A nanobody against a ribosomal protein acetyltransferase

The surface this nanobody covers is a stretch of beta strands and an adjoining loop, where hydrophobic side chains lie among charged ones. It belongs to [ribosomal protein bS18]-alanine N-acetyltransferase from Eubacteriales. Nothing here is measured: all structures and binding effects are computational predictions.

Target sequence: MRQEHIERLAEIETECFSTPWSDESLAAELSNPLAVFLVALCDGEIAGYVGMTQVIDEGYLANLAVTERFRRRGVAKALLDELICLAKENDLSFITLEVRRSNEVARRLYENFDFDEVGVRPDFYVNPVEDAILMTRIF

Starting nanobody: QVQLVESGGGLVQSGDSLRLSCTASGRIGRILYMGWYRQAPGKRRELVADIMSGGIARYADSVKGRFTISRDNTKDTVYLQMNSLKPEDTAVYYCNAVFLGEAPDYWGKGTQVTVSS

Computed backbone of the complex, before any changes:
Amino acid sequence: MRQEHIERLAEIETECFSTPWSDESLAAELSNPLAVFLVALCDGEIAGYVGMTQVIDEGYLANLAVTERFRRRGVAKALLDELICLAKENDLSFITLEVRRSNEVARRLYENFDFDEVGVRPDFYVNPVEDAILMTRIF
Amino acid sequence: QVQLVESGGGLVQSGDSLRLSCTASGRIGRILYMGWYRQAPGKRRELVADIMSGGIARYADSVKGRFTISRDNTKDTVYLQMNSLKPEDTAVYYCNAVFLGEAPDYWGKGTQVTVSS
Repeated sequence: MRQEHIERLAEIETECFSTPWSDESLAAELSNPLAVFLVALCDGEIAGYVGMTQVIDEGYLANLAVTERFRRRGVAKALLDELICLAKENDLSFITLEVRRSNEVARRLYENFDFDEVGVRPDFYVNPVEDAILMTRIF
Repeated sequence: QVQLVESGGGLVQSGDSLRLSCTASGRIGRILYMGWYRQAPGKRRELVADIMSGGIARYADSVKGRFTISRDNTKDTVYLQMNSLKPEDTAVYYCNAVFLGEAPDYWGKGTQVTVSS
């Protein structure tokens, strides 16, 4: 992720999330040595991104988003493929994430990348209120 | 079998501090995270704070700036420092732990925190 991407990424956050990250939060990640951000470009246009925080050998996937225009074109799979490759290069023991219980598309995608459900966070999300499913991939 | 044992609850006045602790016993090792939930009468159980083994902590908006979660990996213990307590913080506080590679999460029996005005 580079500075030139911040404005577009903030737009994608607003499009994809009920509690989007601000421009300031995204810009702060450029200087965060623990952050891994990958951006997918299609025809010079940002199609999606994935963000992860790495602490020692542990990964926390914060966001995976694909703009509506580029959905169902394999962008999310490509981002996850690359993220998993980097995780292996960095010797991560696991990656963990939360996802809305109702987001069956995302849960199925993560299952296809060997993430397993490991717990529930009651009423974790708002607008609307919903449980989060904890999913973890062990390397 | 794993047991989570909470301690540190009690009755305090508004503005006071309490420190909760929770120790995991019976299995040692790869704890993915430990954390605290709370449930007030007539309300749903809600996340208060959690912390991963690597130290990434998260907080409910209602407690940010007042509560601090920490863990001691050598003792498999998580702590919740609760400052500037309010009557709205009155609840049973439950310890929760998820182990790496384990399907079910684990819950403590809870400890009562009561904040009088």

Numbering is sequential along each chain and follows no antibody scheme. Edits are always in the binder, and the residues it touches are always the target's.

Mutant 1 changes L to A at position 100, in CDR3, where leucine rests on F94 and I138. The predicted grip neither tightens nor loosens, and the starting design is kept. Alanine only grazes I138, while binder L32 shifts from T96 to T136 and binder Y37 gains a hydrogen bond to R121, perhaps compensating.

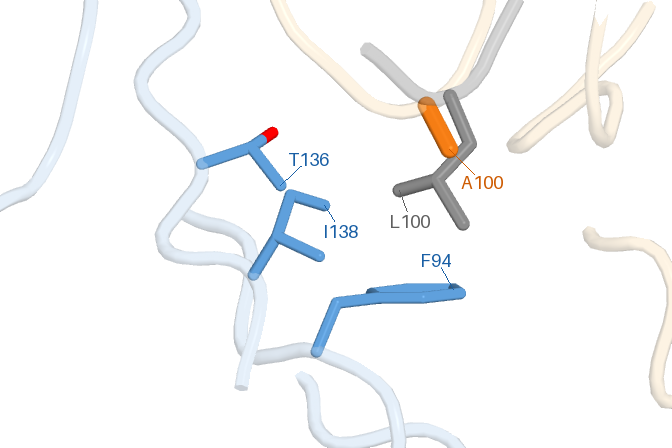
L to A at position 100 near target F94, T136 and I138, with the old side chain gray, the new one orange and target residues blue. Throughout, dashed lines are the polar contacts of just the one model drawn; a bond that most other predictions lack is treated as absent in the text.

Mutant 2 changes the same leucine, L to T at position 100. It is predicted to bind about as well as the start, which stays. Threonine keeps both hydrophobic contacts, so a full leucine seems dispensable here.

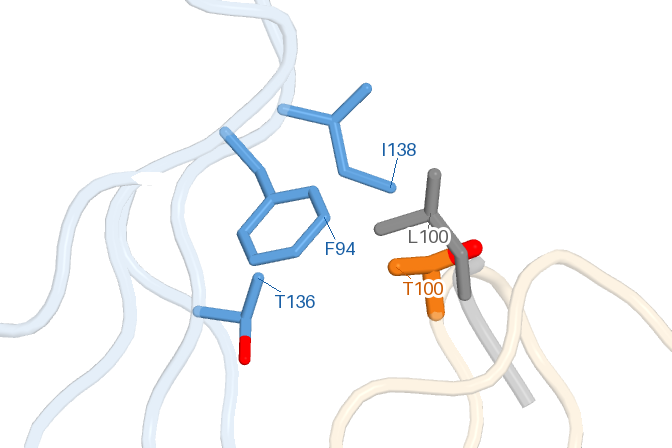
L to T at position 100, with target F94, T136 and I138.

Mutant 3 combines S to K at position 53, G to H at 54, G to F at 101 and D to L at 105. The first two, in CDR2, hydrogen-bond to E58; G101 skims I138, and D105 skims G119 and V120. The target is expected to be held more weakly, and the edits are dropped. No reliable binding arrangement emerges, and no single edit can be blamed.

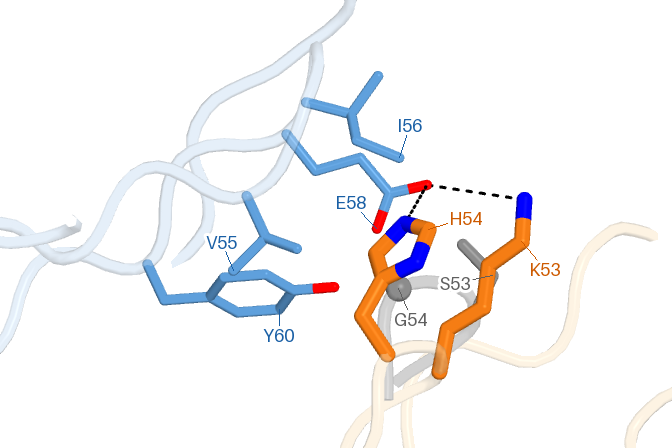
S to K at position 53 and G to H at 54, with target V55, I56, E58 and Y60.

Mutant 4 changes S to D at position 53, replacing a hydrogen-bond partner of E58. Computed engagement is essentially unchanged, and serine stays. Aspartate lies against E58 despite their like charges; a new hydrogen bond from binder Y37 to R121 may offset the cost.

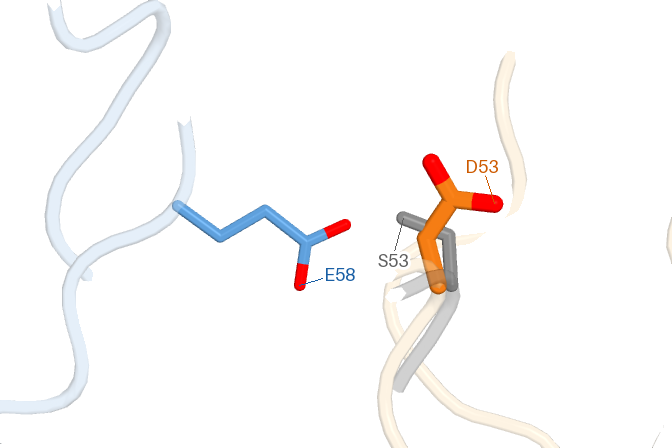
S to D at position 53, with target E58.

Mutant 5 changes V to I at position 98 and D to N at 105, both in CDR3. Valine contacts L134, while aspartate hardly reaches G119 and V120. The predicted grip tightens greatly, making this the best design so far. Isoleucine spans V118, G119 and L134, and asparagine hydrogen-bonds to the V120 backbone. Fuller packing and an amide that can donate a hydrogen bond plausibly outweigh the lost salt bridge from binder R44 to D123, though the two edits share the credit.

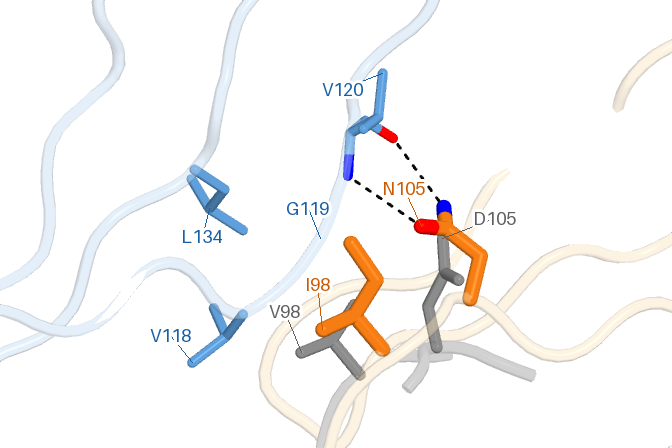
V to I at position 98 and D to N at 105, with target V118, G119, V120 and L134.

Mutant 6 changes R to K at position 30, in CDR1, where arginine forms salt bridges with D57 and E58. Against the best design so far it is the stronger predicted binder, and the edit is carried forward. Lysine keeps only the E58 bridge but settles against F94, suggesting that its slimmer chain suits a spot where an acid adjoins an aromatic ring.

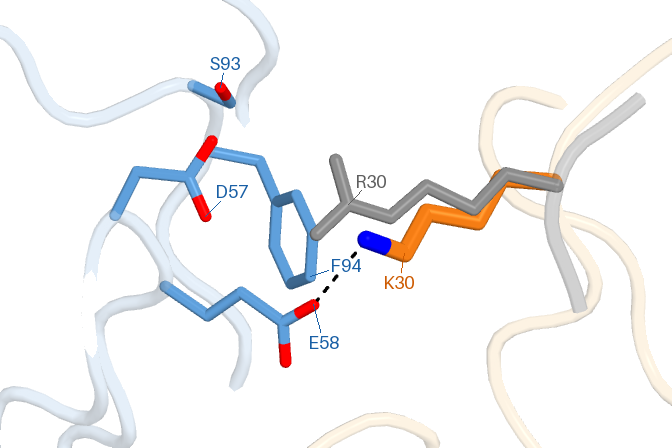
R to K at position 30, with target D57, E58, S93 and F94.

Mutant 7 changes G to K at position 101, which brushes V118, T136 and I138. The modelled hold weakens, so glycine stays. Lysine reaches I138, but binder L100 loses T136, hinting that in this version of the loop the added side chain unsettles its neighbor.

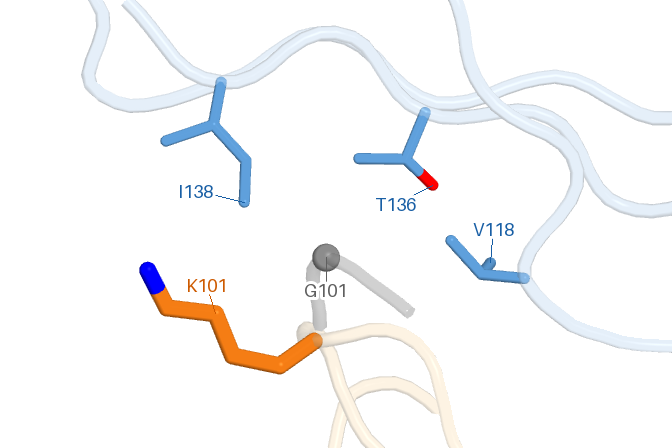
G to K at position 101, with target V118, T136 and I138.

Mutant 8 changes P to Y at position 104, which scarcely meets V118. Predicted engagement holds steady, and the edit is not kept. Unlike proline, tyrosine has a backbone NH, and its main chain now hydrogen-bonds with that of V118, without evident benefit.

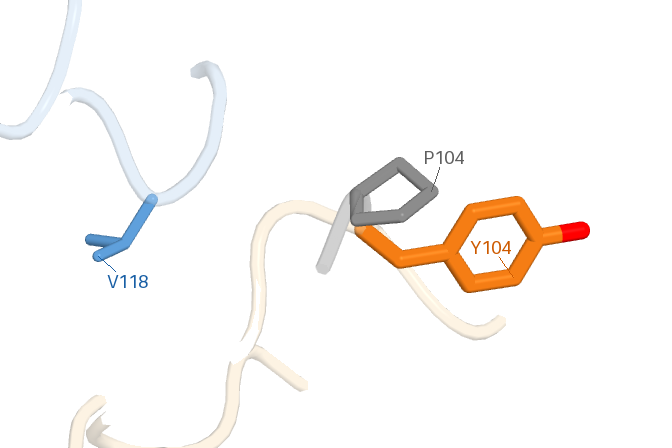
P to Y at position 104, with target V118.

Mutant 9 changes Y to W at position 33 and G to D at 54. Tyrosine lies on R121, and the glycine backbone bonds to E58 and Y60. The computed grip loosens sharply, and both edits are discarded. Tryptophan still meets R121, but binder positions 53 and 54 both lose their bonds to E58. Charge repulsion from the aspartate or crowding by the larger ring could be responsible.

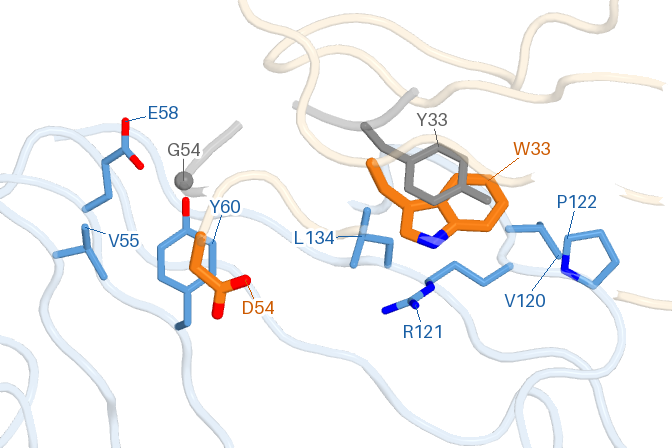
Y to W at position 33 and G to D at 54, with target residues including E58, Y60 and R121.

Mutant 10 changes E to A at position 102, in faint contact with V118. It is predicted to match the best design so far, which stays. Alanine is just as peripheral, so the glutamate probably contributes little.

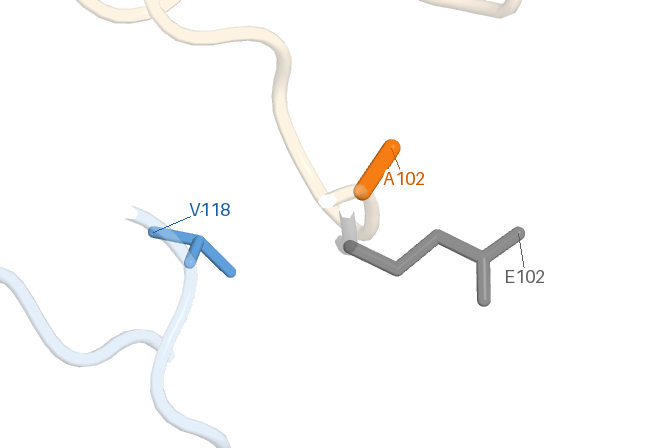
E to A at position 102, with target V118.

Mutant 11 changes A to V at position 103, also at the fringe of V118. The target is expected to be held less tightly, and alanine stays. Valine packs more fully against V118, so the contacts do not explain the loss.

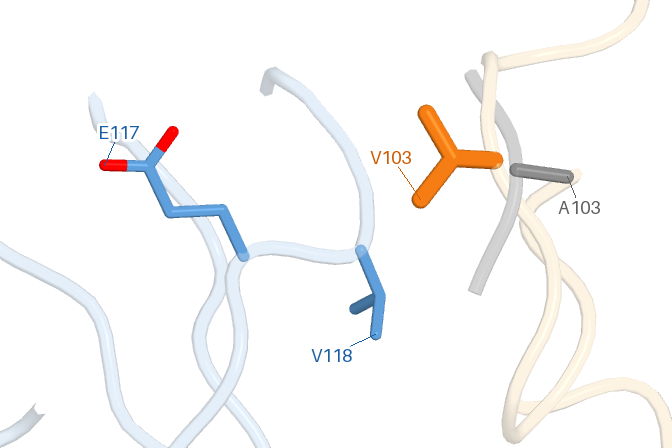
A to V at position 103, with target E117 and V118.

Mutant 12 changes S to F at position 53, where serine now hydrogen-bonds to both E58 and Y60. Predicted engagement falls steeply, and the edit is dropped. The nanobody has no dependable modelled placement. Since aspartate was tolerated earlier, this spot probably needs a small polar side chain and cannot fit a bulky ring.

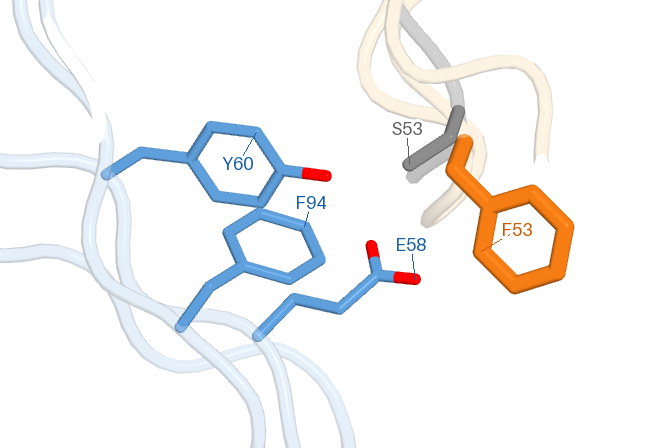
S to F at position 53, with target E58, Y60 and F94.

Mutant 13 changes Y to L at position 33, the CDR1 residue lying on R121. The modelled grip tightens, giving a new best design so far. Leucine keeps the same partner. It may fit the arginine's aliphatic stem better than a ring does, though the contacts alone do not show why.

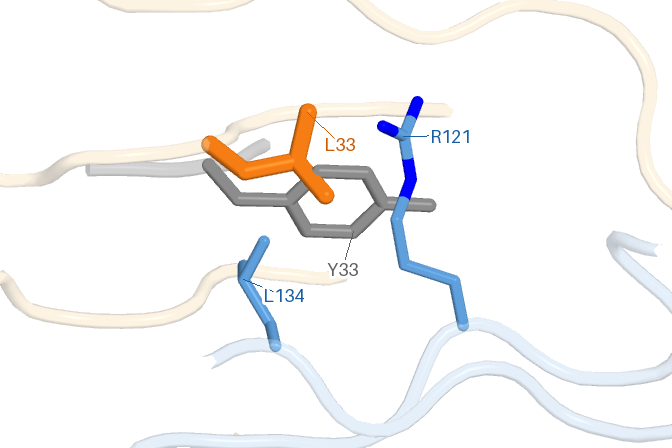
Y to L at position 33, with target R121 and L134.

Mutant 14 combines L to M at position 32, R to W at 58, F to M at 99 and L to Y at 100. L32 covers F94, T96 and L134; R58 lies on F124, near the like-charged R121; F99 grazes V118; and L100 covers F94, T136 and I138. The mutant is a far weaker predicted binder and is set aside. Tryptophan keeps F124, but M32 leaves F94 and T96 for V118, M99 has no lasting contact, and Y100 only skims F94. Binder K30 also loses its salt bridge. Disruption around F94 is a likely cause, though no edit is isolated.

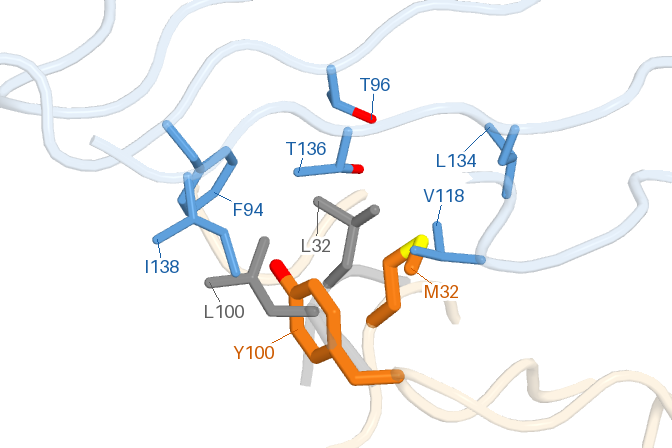
L to M at position 32 and L to Y at 100, with target F94, T96, V118, L134, T136 and I138.

Mutant 15 combines G to K at position 101, E to A at 102, A to D at 103 and P to Y at 104. G101 brushes V118 and I138, E102 sits near the like-charged D116, A103 grazes V118, and P104 has no stable partner. The target is predicted to be held more tightly, and all four edits are carried forward. K101 rests on I138, while A102 and D103 stay peripheral. Y104 bonds backbone to backbone with V118, hydrogen-bonds to E117, and lies over G119 and V120. Three of these edits were neutral or harmful alone, before position 33 changed, so the gain may depend on reshaping the loop as a whole.

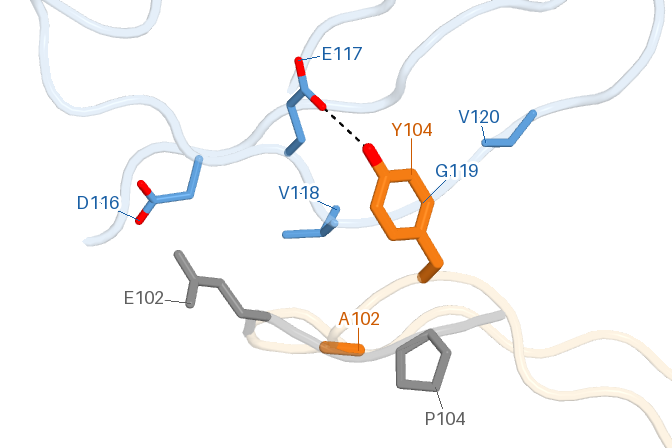
E to A at position 102 and P to Y at 104, with target D116, E117, V118, G119 and V120.

Mutant 16 changes A to T at position 57 and R to E at 58. Alanine has no persistent contact, and arginine lies on F124 near R121. Computed engagement stays level, and neither edit is kept. Glutamate retains F124 and removes the like-charge pairing, but binder L32, M52 and I98 all lose L134, possibly cancelling any benefit.

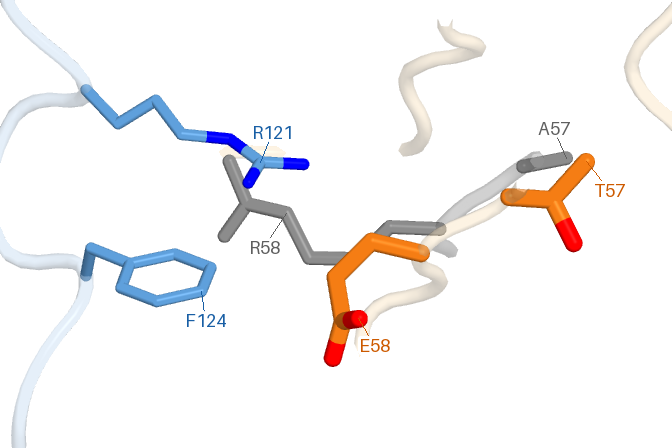
A to T at position 57 and R to E at 58, with target R121 and F124.

Mutant 17 changes only A to T at position 57, which has no regular target partner. The predicted grip is about the same, and alanine stays. Threonine finds no partner either, which suggests this position matters little.

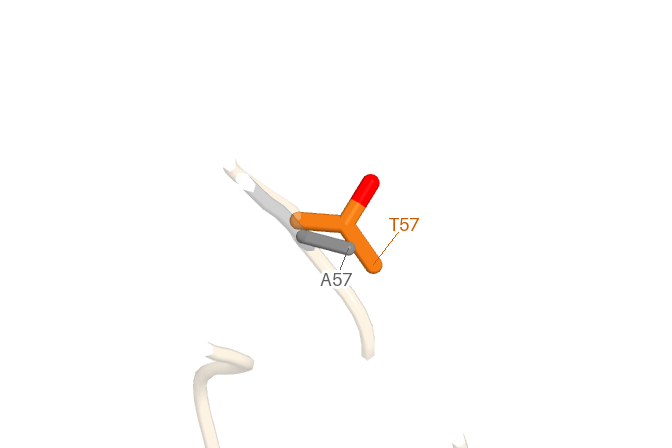
A to T at position 57, with no target residue close enough to draw.

The best design overall is mutant 15, with a confidently modelled interface and far stronger predicted binding than the start. Its edits leave K30, L33, I98, K101, A102, D103, Y104 and N105 in the binder.

Final nanobody: QVQLVESGGGLVQSGDSLRLSCTASGRIGKILLMGWYRQAPGKRRELVADIMSGGIARYADSVKGRFTISRDNTKDTVYLQMNSLKPEDTAVYYCNAIFLKADYNYWGKGTQVTVSS

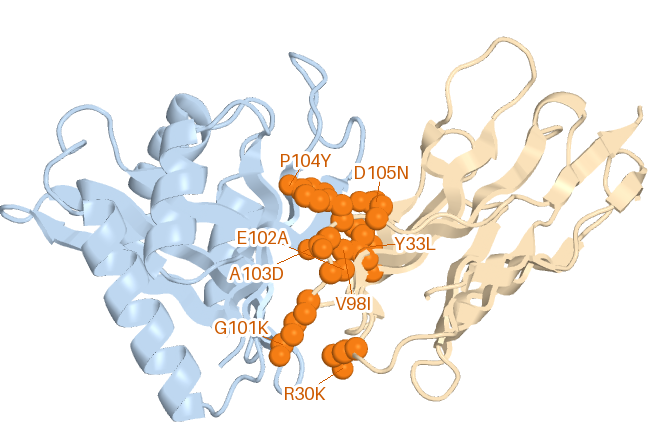
The final complex, with the target pale blue, the binder pale orange and side chains that differ from the start as orange spheres.

The predictions favor aliphatic binder side chains over the target's hydrophobic strands: L32 and L100 around F94, and I98 across V118 and L134, though position 100 tolerated smaller residues in the starting design. They also favor a CDR3 that hydrogen-bonds to the exposed backbone of target V118 and V120, here through Y104 and N105. Around target E58 and Y60, the preferred set is lysine at binder position 30, a small polar residue at 53 and glycine at 54. Target R121 suits leucine at 33 and a salt bridge from binder D50, while framework Y37 and R44 meet target P122 and D123.

The predictions argue against bulk at binder position 53, valine at 103, lysine at 101 without the accompanying loop edits, and combinations that strip contacts from target E58 or F94.